The target is glycine cleavage system H protein 1 from Pseudomonas aeruginosa.

Target sequence: MSKLRFTTDHEWLRQDDDGLLTVGITAYAQDALGDVVFVQLPELGEHAAGSEVAVLESVKAASNILMPLDGEVVAINDALPDAPELVNQDPLGEAWFFRFRPADAGAWEKLLDQAAYDRLLNANADA

Starting nanobody, numbered sequentially along the chain: EVQLVESGGGLVQAGGSLRLSCVASGISLSDDPMAWYRQPPGNERDWVATILGSITQYADSVKGRFTVSRDNAKNTLYLQMNSLEPEDTATYYCWDLQDDIWGQGTLVTVSS

Structure prediction before any mutation:
């Protein structure tokens, strides 16, 4: 079972076969957004880290999904635009957003592991 | 011995600028996820900025005025603070999220 890694922008990443990474948003992020009503997924191809590659809209707000690492988007979840509520129902499973090949395989190691992500959530909750 | 040491704090007039440094020893910062937090006198610690790889994020209260950057060759994280306001008065801390190491803090006082 592959472990998850995280960004500080509340994305999860899972390492798949052949060096691909699957991306979605965390349970914290979907809860903060509320009921998701619209999902726009990335174009296939190269994207730079930090570029806006997807859009989520909820009844409360709109949010952009940033490309977590430099890489090439090779697949998107075509089910999400037709069923955006999956983001709330199964954020870590069926509601994956896209898969990409990172330009630098070593970049995975610099993402937050679960313990570090939990520390980030806790540090912000104590405020 | 592993530690982070902040410096560059001090007393500054409103509208002024300061650059804070956070120097690591005993570890390499490399491209570790890092953050700046601050604790105003008598208040809770507040998030200021985060850097992960090339991606930076800022609290709304500092966006456009503060810039986080790093110099891996010097093993140093920076916080450039411009257009300082009295509300920015706080002890500023850097945090290596990956290794869970905090610095001891550097005090910034902004006078009106």
């Amino acid at each position: 079972m592959s472990k998850l890694r995280f960004t500080t922008d509340h994305e999860w990443l899972r390492q798949d076969d052949d060096g691909l990474l699957t991306v979605g948003i965390t349970a914290y992020a979907q809860d903060a957004l509320g009921d998701v009503v619209f999902v726009q997924l990335p174009e296939l191809g190269e994207h730079a880290a930090g570029s806006e590659v997807a859009v989520l809209e909820s009844v409360k707000a709109a949010s952009n999904i940033l490309m977590p690492l430099d890489g090439e988007v090779v697949a998107i979840n075509d089910a999400l635009p037709d069923a955006p509520e999956l983001v709330n129902q199964d954020p870590l499973g069926e509601a994956w957003f896209f898969r990409f090949r990172p330009a630098d395989a070593g970049a995975w190691e610099k993402l937050l592991d679960q313990a570090a992500y939990d520390r980030l959530l806790n540090a912000n909750a104590d405020a | 011995e592993v530690q982070l040491v902040e410096s560059g704090g001090g007393l500054v007039q409103a509208g002024g600028s300061l650059r804070l440094s956070c120097v690591a020893s005993g570890i390499s910062l490399s491209d570790d996820p890092m953050a700046w937090y601050r604790q105003p006198p008598g208040n809770e610690r507040d998030w200021v900025a985060t850097i992960l790889g090339s991606i930076t994020q800022y609290a709304d209260s500092v966006k456009g005025r503060f810039t986080v950057s790093r110099d891996n060759a010097k093993n140093t994280l920076y916080l450039q603070m411009n257009s300082l306001e009295p509300e920015d008065t706080a002890t500023y801390y850097c945090w290596d999220l990956q290794d869970d190491i905090w610095g001891q803090g550097t005090l910034v006082t902004v006078s009106s």

All structures and effects on binding described here are computed predictions, not experimental measurements.

The first mutant changes Gln57 to Arg in the nanobody's CDR2 and is predicted to be neutral relative to the starting design, the initial reference. Gln hydrogen-bonds to the target's Thr8 and Asp9, while Arg forms a salt bridge with Asp9 and gives up Thr8. The exchange appears roughly even.

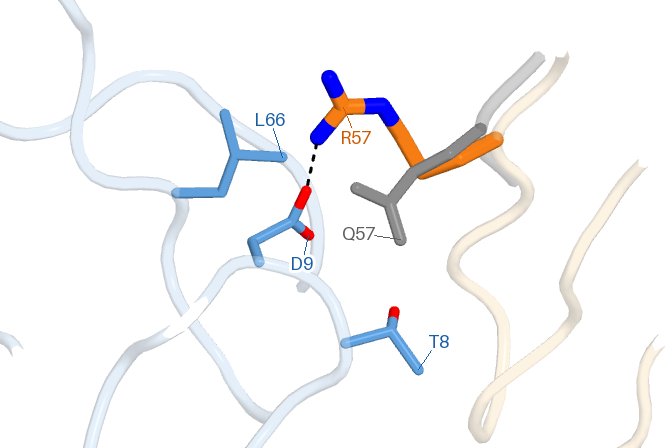
Gln57 to Arg near the target's Thr8, Asp9 and Leu66, with the old side chain gray, the new one orange and target residues blue. Throughout, dashed lines are the polar contacts of just the one model drawn; the text goes by what most predictions agree on, which may be fewer bonds.

Thr50 to Arg, also in CDR2, is predicted to be strongly deleterious. Thr packs against the target's Thr8. Arg keeps that contact, bonds to the Thr8 backbone and reaches Leu120, but the nanobody's framework Tyr37 loses its hydrogen bond to the target's Asn124. A long, charged side chain may be hard to accommodate here.

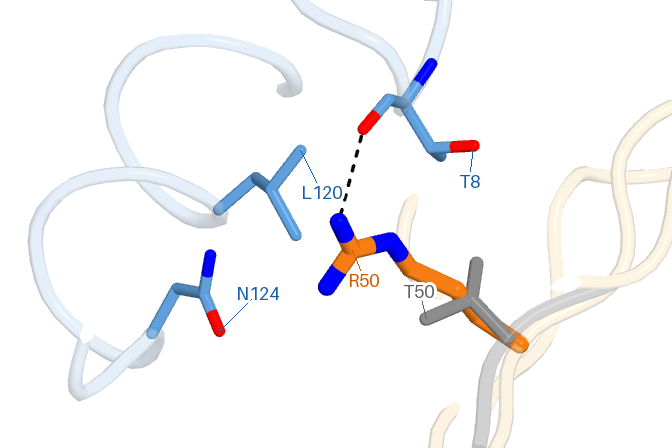
Thr50 to Arg, with the target's Thr8, Leu120 and Asn124.

With Ser30 to Trp in CDR1, predicted affinity is essentially unchanged. Ser only grazes the target's Lys110. Trp hydrogen-bonds to it through the backbone, which needs no large ring. A new contact between the nanobody's Glu44 and the target's Ala127 brings no evident benefit either.

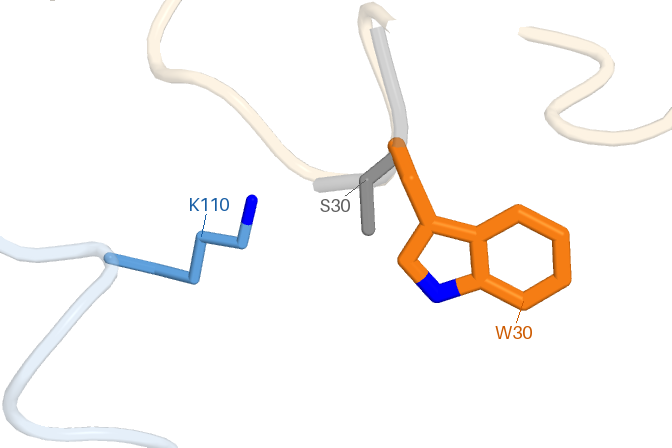
Ser30 to Trp beside the target's Lys110.

Trp95 to Ser in CDR3 is expected to hurt severely. The Trp ring lies against Arg119, Leu120 and Ala123 on a target helix, and with Ser the complex cannot be modelled reliably. A small polar side chain presumably cannot replace that broad packing surface.

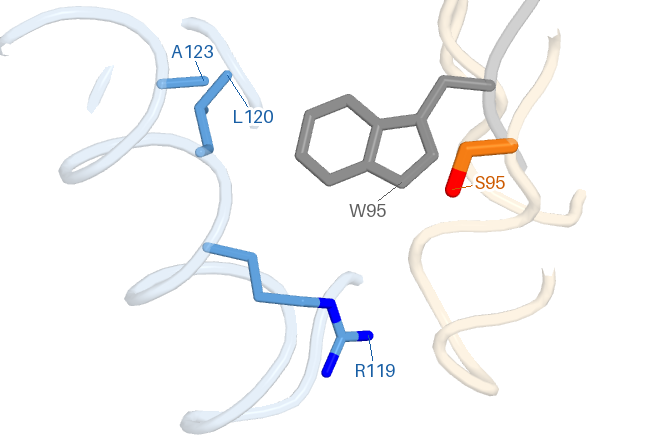
Trp95 to Ser, with the target's Arg119, Leu120 and Ala123.

The next mutant combines Asp31 to Tyr and Pro33 to Phe in CDR1 with Leu52 to Pro in CDR2, and its predicted affinity is much lower. The original residues touch the target at Lys110, Leu112 and Thr7/Thr8, respectively. The mutant has no dependable binding arrangement. Added bulk or a proline-distorted loop could be responsible, but the effects cannot be separated.

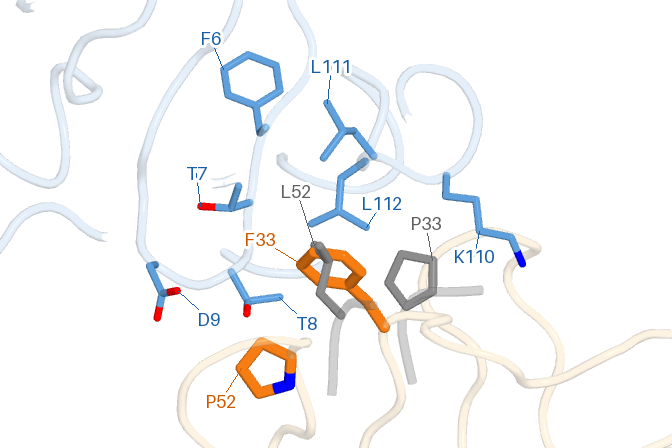
Pro33 to Phe and Leu52 to Pro, with the target's Phe6 to Asp9 and Lys110 to Leu112.

Asp31 to Ser, Thr50 to Glu and Leu97 to Val, one in each CDR, are together predicted to be highly deleterious. In the reference, Asp31 meets the target's Lys110, Thr50 its Thr8, and Leu97 its Leu112 and Leu120. The mutant's placement is too uncertain to read contacts from. It moves a negative charge and shortens a hydrophobic side chain, and either might matter.

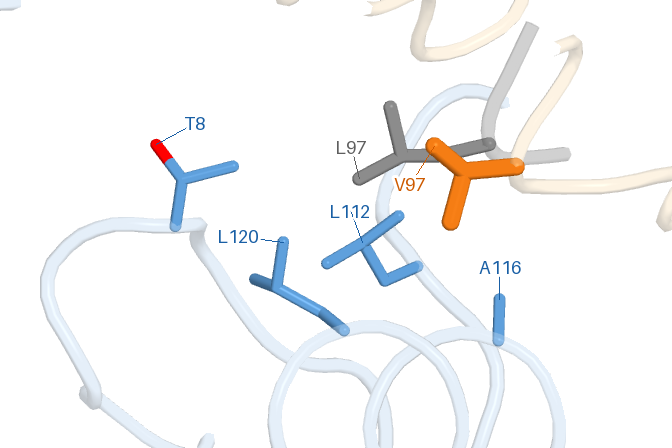
Leu97 to Val, with the target's Thr8, Leu112, Ala116 and Leu120.

Pro33 to Trp alone is expected to hurt badly. The compact CDR1 proline rests on the target's Leu112, and with Trp no convincing complex emerges. The space is probably too tight for a large ring.

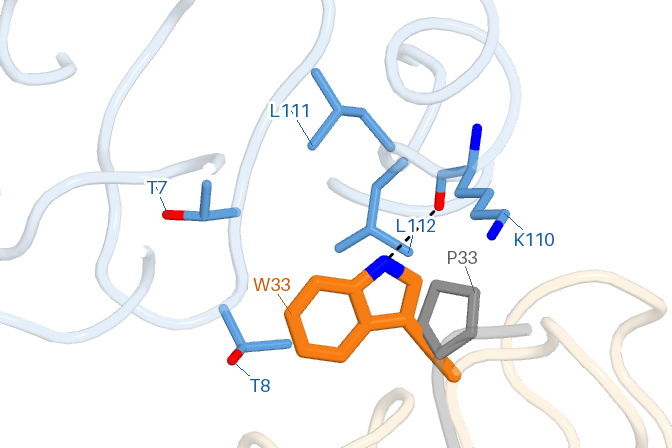
Pro33 to Trp, with the target's Thr7, Thr8 and Lys110 to Leu112.

Leu97 to Ile in CDR3 is predicted to be beneficial. Ile keeps the packing on the target's Leu112 and Leu120 and the backbone hydrogen bond to Arg119, and it also reaches Ala116. Elsewhere, the nanobody's Ser30 and Gln98 gain hydrogen bonds to the target's Lys110 and Asp113, respectively. Branching closer to the backbone seems to suit this hydrophobic patch. The mutant becomes the reference.

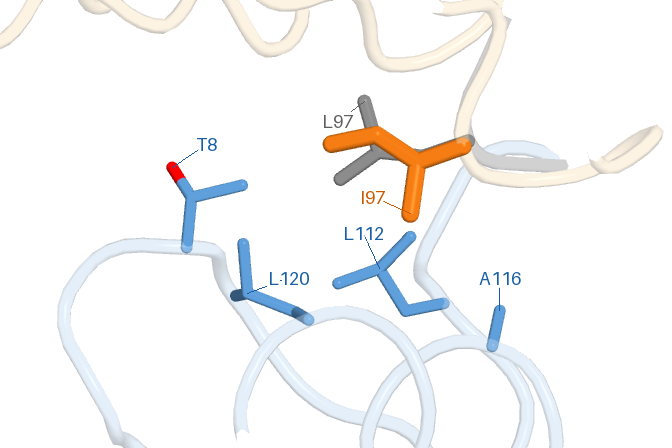
Leu97 to Ile, with the target's Thr8, Leu112, Ala116 and Leu120.

On this background, Gly53 to Leu in CDR2 is predicted to be neutral. Gly has no lasting contact with the target, whereas Leu packs against its Lys110. The lysine's hydrocarbon stem is a reasonable partner for Leu, but the contact gives no clear advantage, and Gly stays.

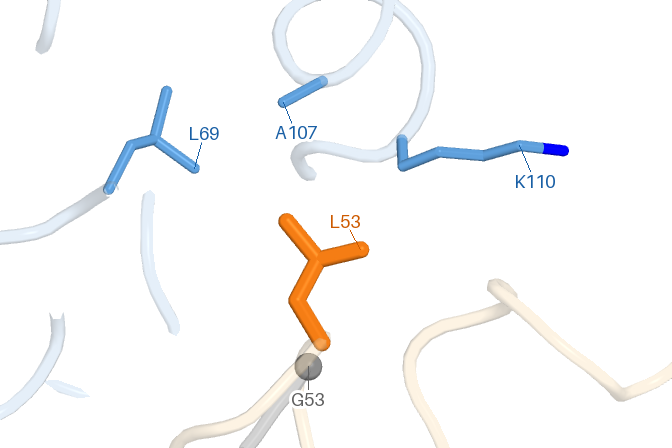
Gly53 to Leu, with the target's Leu69, Ala107 and Lys110.

Predicted affinity is far lower for Trp95 to Phe in CDR3. As with Ser, there is no trustworthy model of the complex. Aromatic character alone therefore seems insufficient, and covering the target's Arg119, Leu120 and Ala123 may take the larger double ring of Trp.

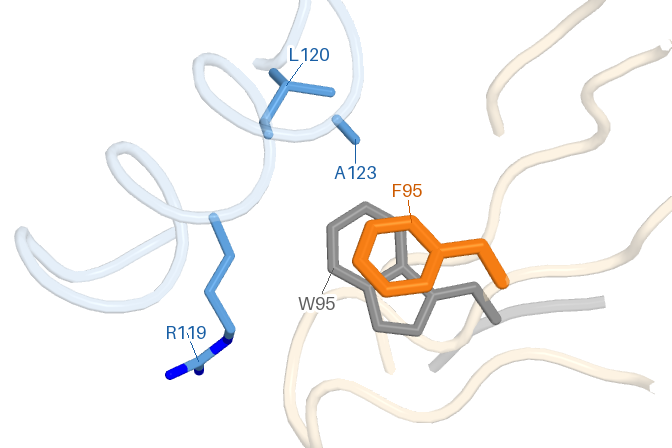
Trp95 to Phe, with the target's Arg119, Leu120 and Ala123.

Leu52 to Ile in CDR2 is expected to hurt. Leu spans the target's Thr7, Thr8 and Leu111, and Ile loses Thr7. The nanobody's Gln98 also trades its hydrogen bond with the target's Asp113 for one to the Leu111 backbone. The two isomers are similarly hydrophobic, so shape is the likely cause.

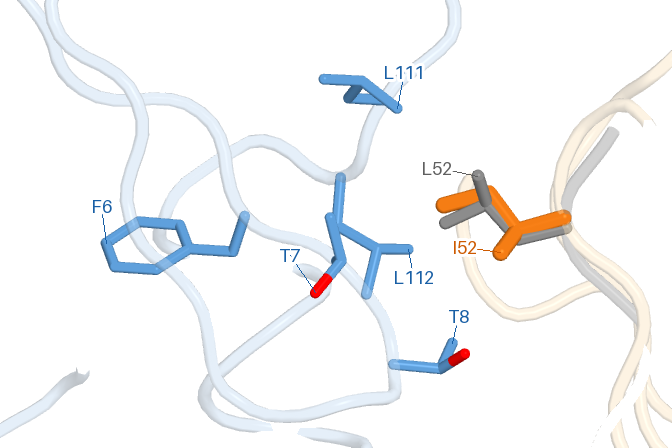
Leu52 to Ile, with the target's Phe6, Thr7, Thr8, Leu111 and Leu112.

Ser30 to Ala in CDR1 leaves predicted affinity about the same. Both residues hydrogen-bond to the target's Lys110 through their backbone. Together with the Trp result, this suggests that the side chain matters little here.

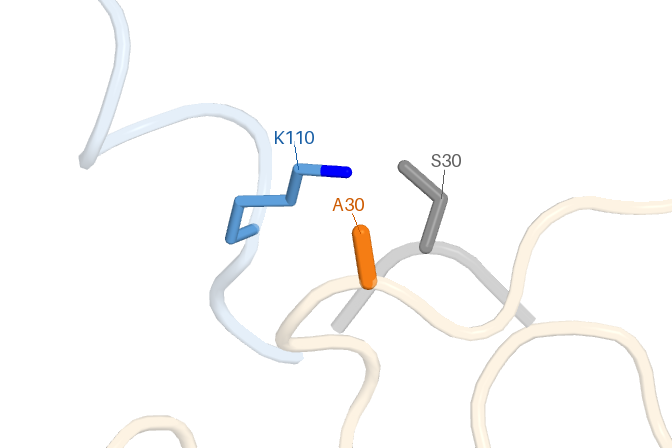
Ser30 to Ala beside the target's Lys110.

Leu52 to His, Gly53 to Leu and Gln57 to Leu, all in CDR2, are predicted to be neutral as a set. His52 leaves the target's Thr7 and Thr8, keeps Leu111 and hydrogen-bonds to the Lys110 backbone. Leu53 adds packing on Lys110, and Leu57 lies against Thr8 and Asp9 without Gln's hydrogen bonds. In the nanobody's CDR1, Asp31 gains a salt bridge to that same lysine while Ser30 loses its bond to it. Gains and losses apparently cancel, and the reference stands.

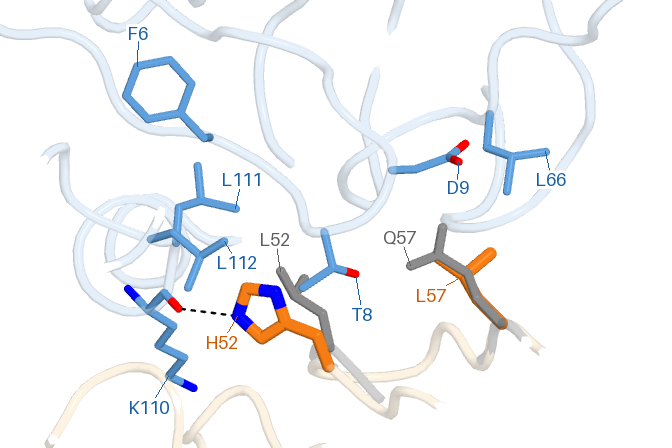
Leu52 to His and Gln57 to Leu, with the target's Phe6, Thr8, Asp9, Leu66 and Lys110 to Leu112.

Pro33 to Ala in CDR1, combined with Leu52 to His and Gln57 to Leu in CDR2, gives higher predicted affinity. Ala33 only brushes the target's Thr8 and Leu112, where Pro packed on Leu112. His52 bonds to the Lys110 backbone and packs on both Thr8 and Leu111, while Leu57 again lies against Thr8 and Asp9. The nanobody's Gln98 replaces its Ile97 against the target's Leu112, and the Ser30 and Gln98 hydrogen bonds gained earlier are lost. The smaller Ala may let the loops settle differently, but no single mutation can be credited. All three enter the reference.

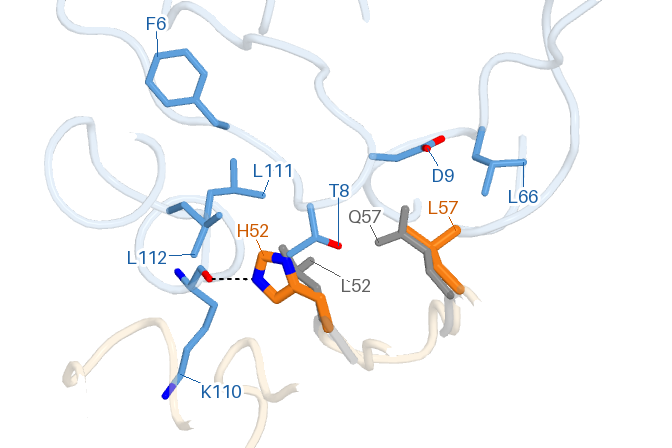
Leu52 to His and Gln57 to Leu in the Ala33 mutant, with the target's Phe6, Thr8, Asp9, Leu66 and Lys110 to Leu112.

Asp32 to Arg in CDR1 is predicted to be deleterious. In the current reference, Asp32 forms a salt bridge with the target's Lys110, whereas Arg finds no stable partner. The nanobody's Ala33 gains packing on the target's Leu112, but its Asp100 loses a salt bridge to Arg119. A positive charge is probably unwelcome so near the lysine.

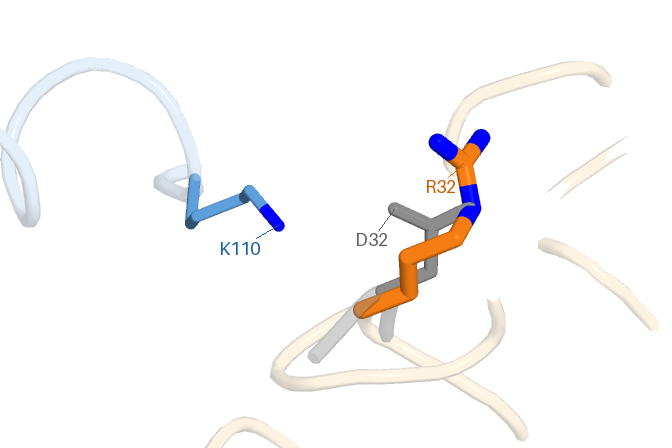
Asp32 to Arg beside the target's Lys110.

Gly53 to Leu, now made in the reference carrying Ala33, His52 and Leu57, is expected to help. Leu again packs on the target's Lys110 where Gly had no steady contact. The nanobody's Asp31 gains a salt bridge to that lysine, while its His52 loses contact with the target's Thr8. The mutation was neutral earlier with the same packing, so its value seems to depend on the surrounding residues. This mutant becomes the reference.

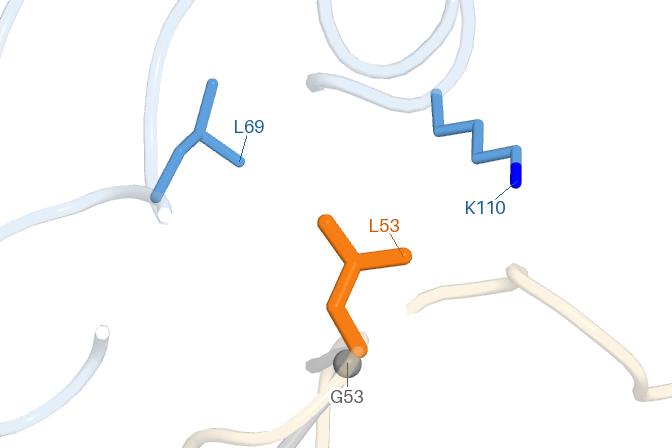
Gly53 to Leu, with the target's Leu69 and Lys110.

Asp31 to Gly and Ala33 to Leu in CDR1, together with Ser54 to Ala in CDR2, are predicted to lower affinity sharply. Gly31 gives up the salt bridge and most of the contact with the target's Lys110, Leu33 presses on Leu112 and Leu120, and Ala54 loses a faint contact with Ala49. The nanobody shifts, pulling its Tyr37 off the target's Ala123 and Asn124 and its Thr50 off Thr8. Crowding at position 33 would fit the Trp result, though the lost charge may also contribute.

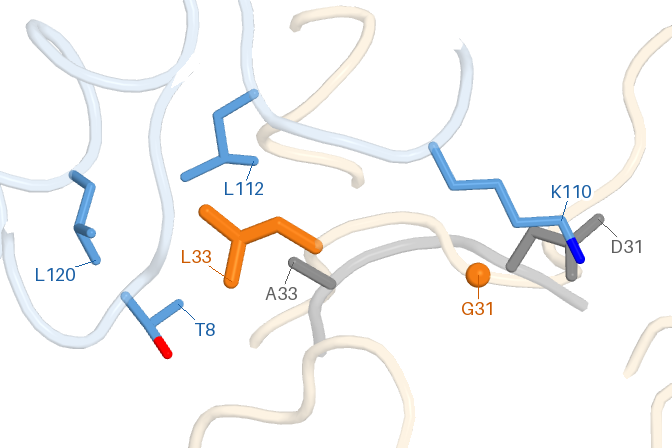
Ala33 to Leu and Asp31 to Gly, with the target's Thr8, Lys110, Leu112 and Leu120.

Asp100 to Glu in CDR3 is expected to hurt. Asp packs against the target's Arg119, and the longer Glu adds a salt bridge to it. The nanobody's Ile97 gains contact with the target's Leu120, while its Tyr37 loses Ala123. These contacts do not clearly explain the decline.

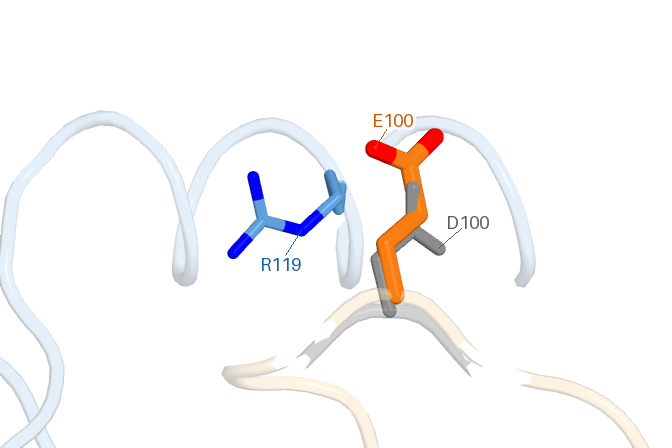
Asp100 to Glu beside the target's Arg119.

The best design overall carries Pro33 to Ala, Leu52 to His, Gly53 to Leu, Gln57 to Leu and Leu97 to Ile. Its interface is modelled with confidence, and its predicted affinity is much higher than that of the starting nanobody.

Final sequence: EVQLVESGGGLVQAGGSLRLSCVASGISLSDDAMAWYRQPPGNERDWVATIHLSITLYADSVKGRFTVSRDNAKNTLYLQMNSLEPEDTATYYCWDIQDDIWGQGTLVTVSS

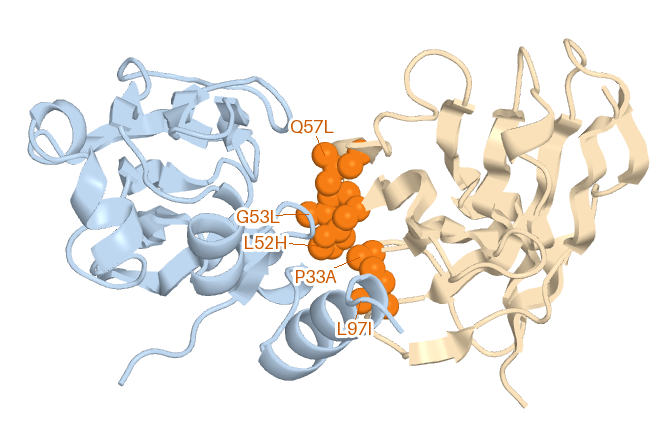
The final complex, with the target pale blue, the nanobody pale orange and the side chains that differ from the start as orange spheres.

Against the target's helix from Ala116 to Asn124, the predictions favor Trp at nanobody position 95 and Ile at 97, with Tyr37 reaching the target's Ala123 and Asn124 and Asp100 beside its Arg119. Around the target's Lys110, they favor acidic residues at nanobody positions 31 and 32, His52 bonding to the lysine's backbone, and Leu53 packing against it. At the target's Thr8 and Asp9, the preferred design has a compact Thr50 and a hydrophobic Leu57, while its Ile55 covers the target's Gly50 and Pro68. Ala33, His52 and Leu57 are supported only as a group, and Leu53 is expected to help only in their company. Position 30 tolerates both small and large side chains.

The predictions argue against a smaller residue at nanobody position 95, bulk at 33, Arg at 32 or 50, Ile at 52 and Glu at 100. They also give little reason to add a salt bridge or hydrogen bond for its own sake, especially if Tyr37 loses contact with the target helix in return.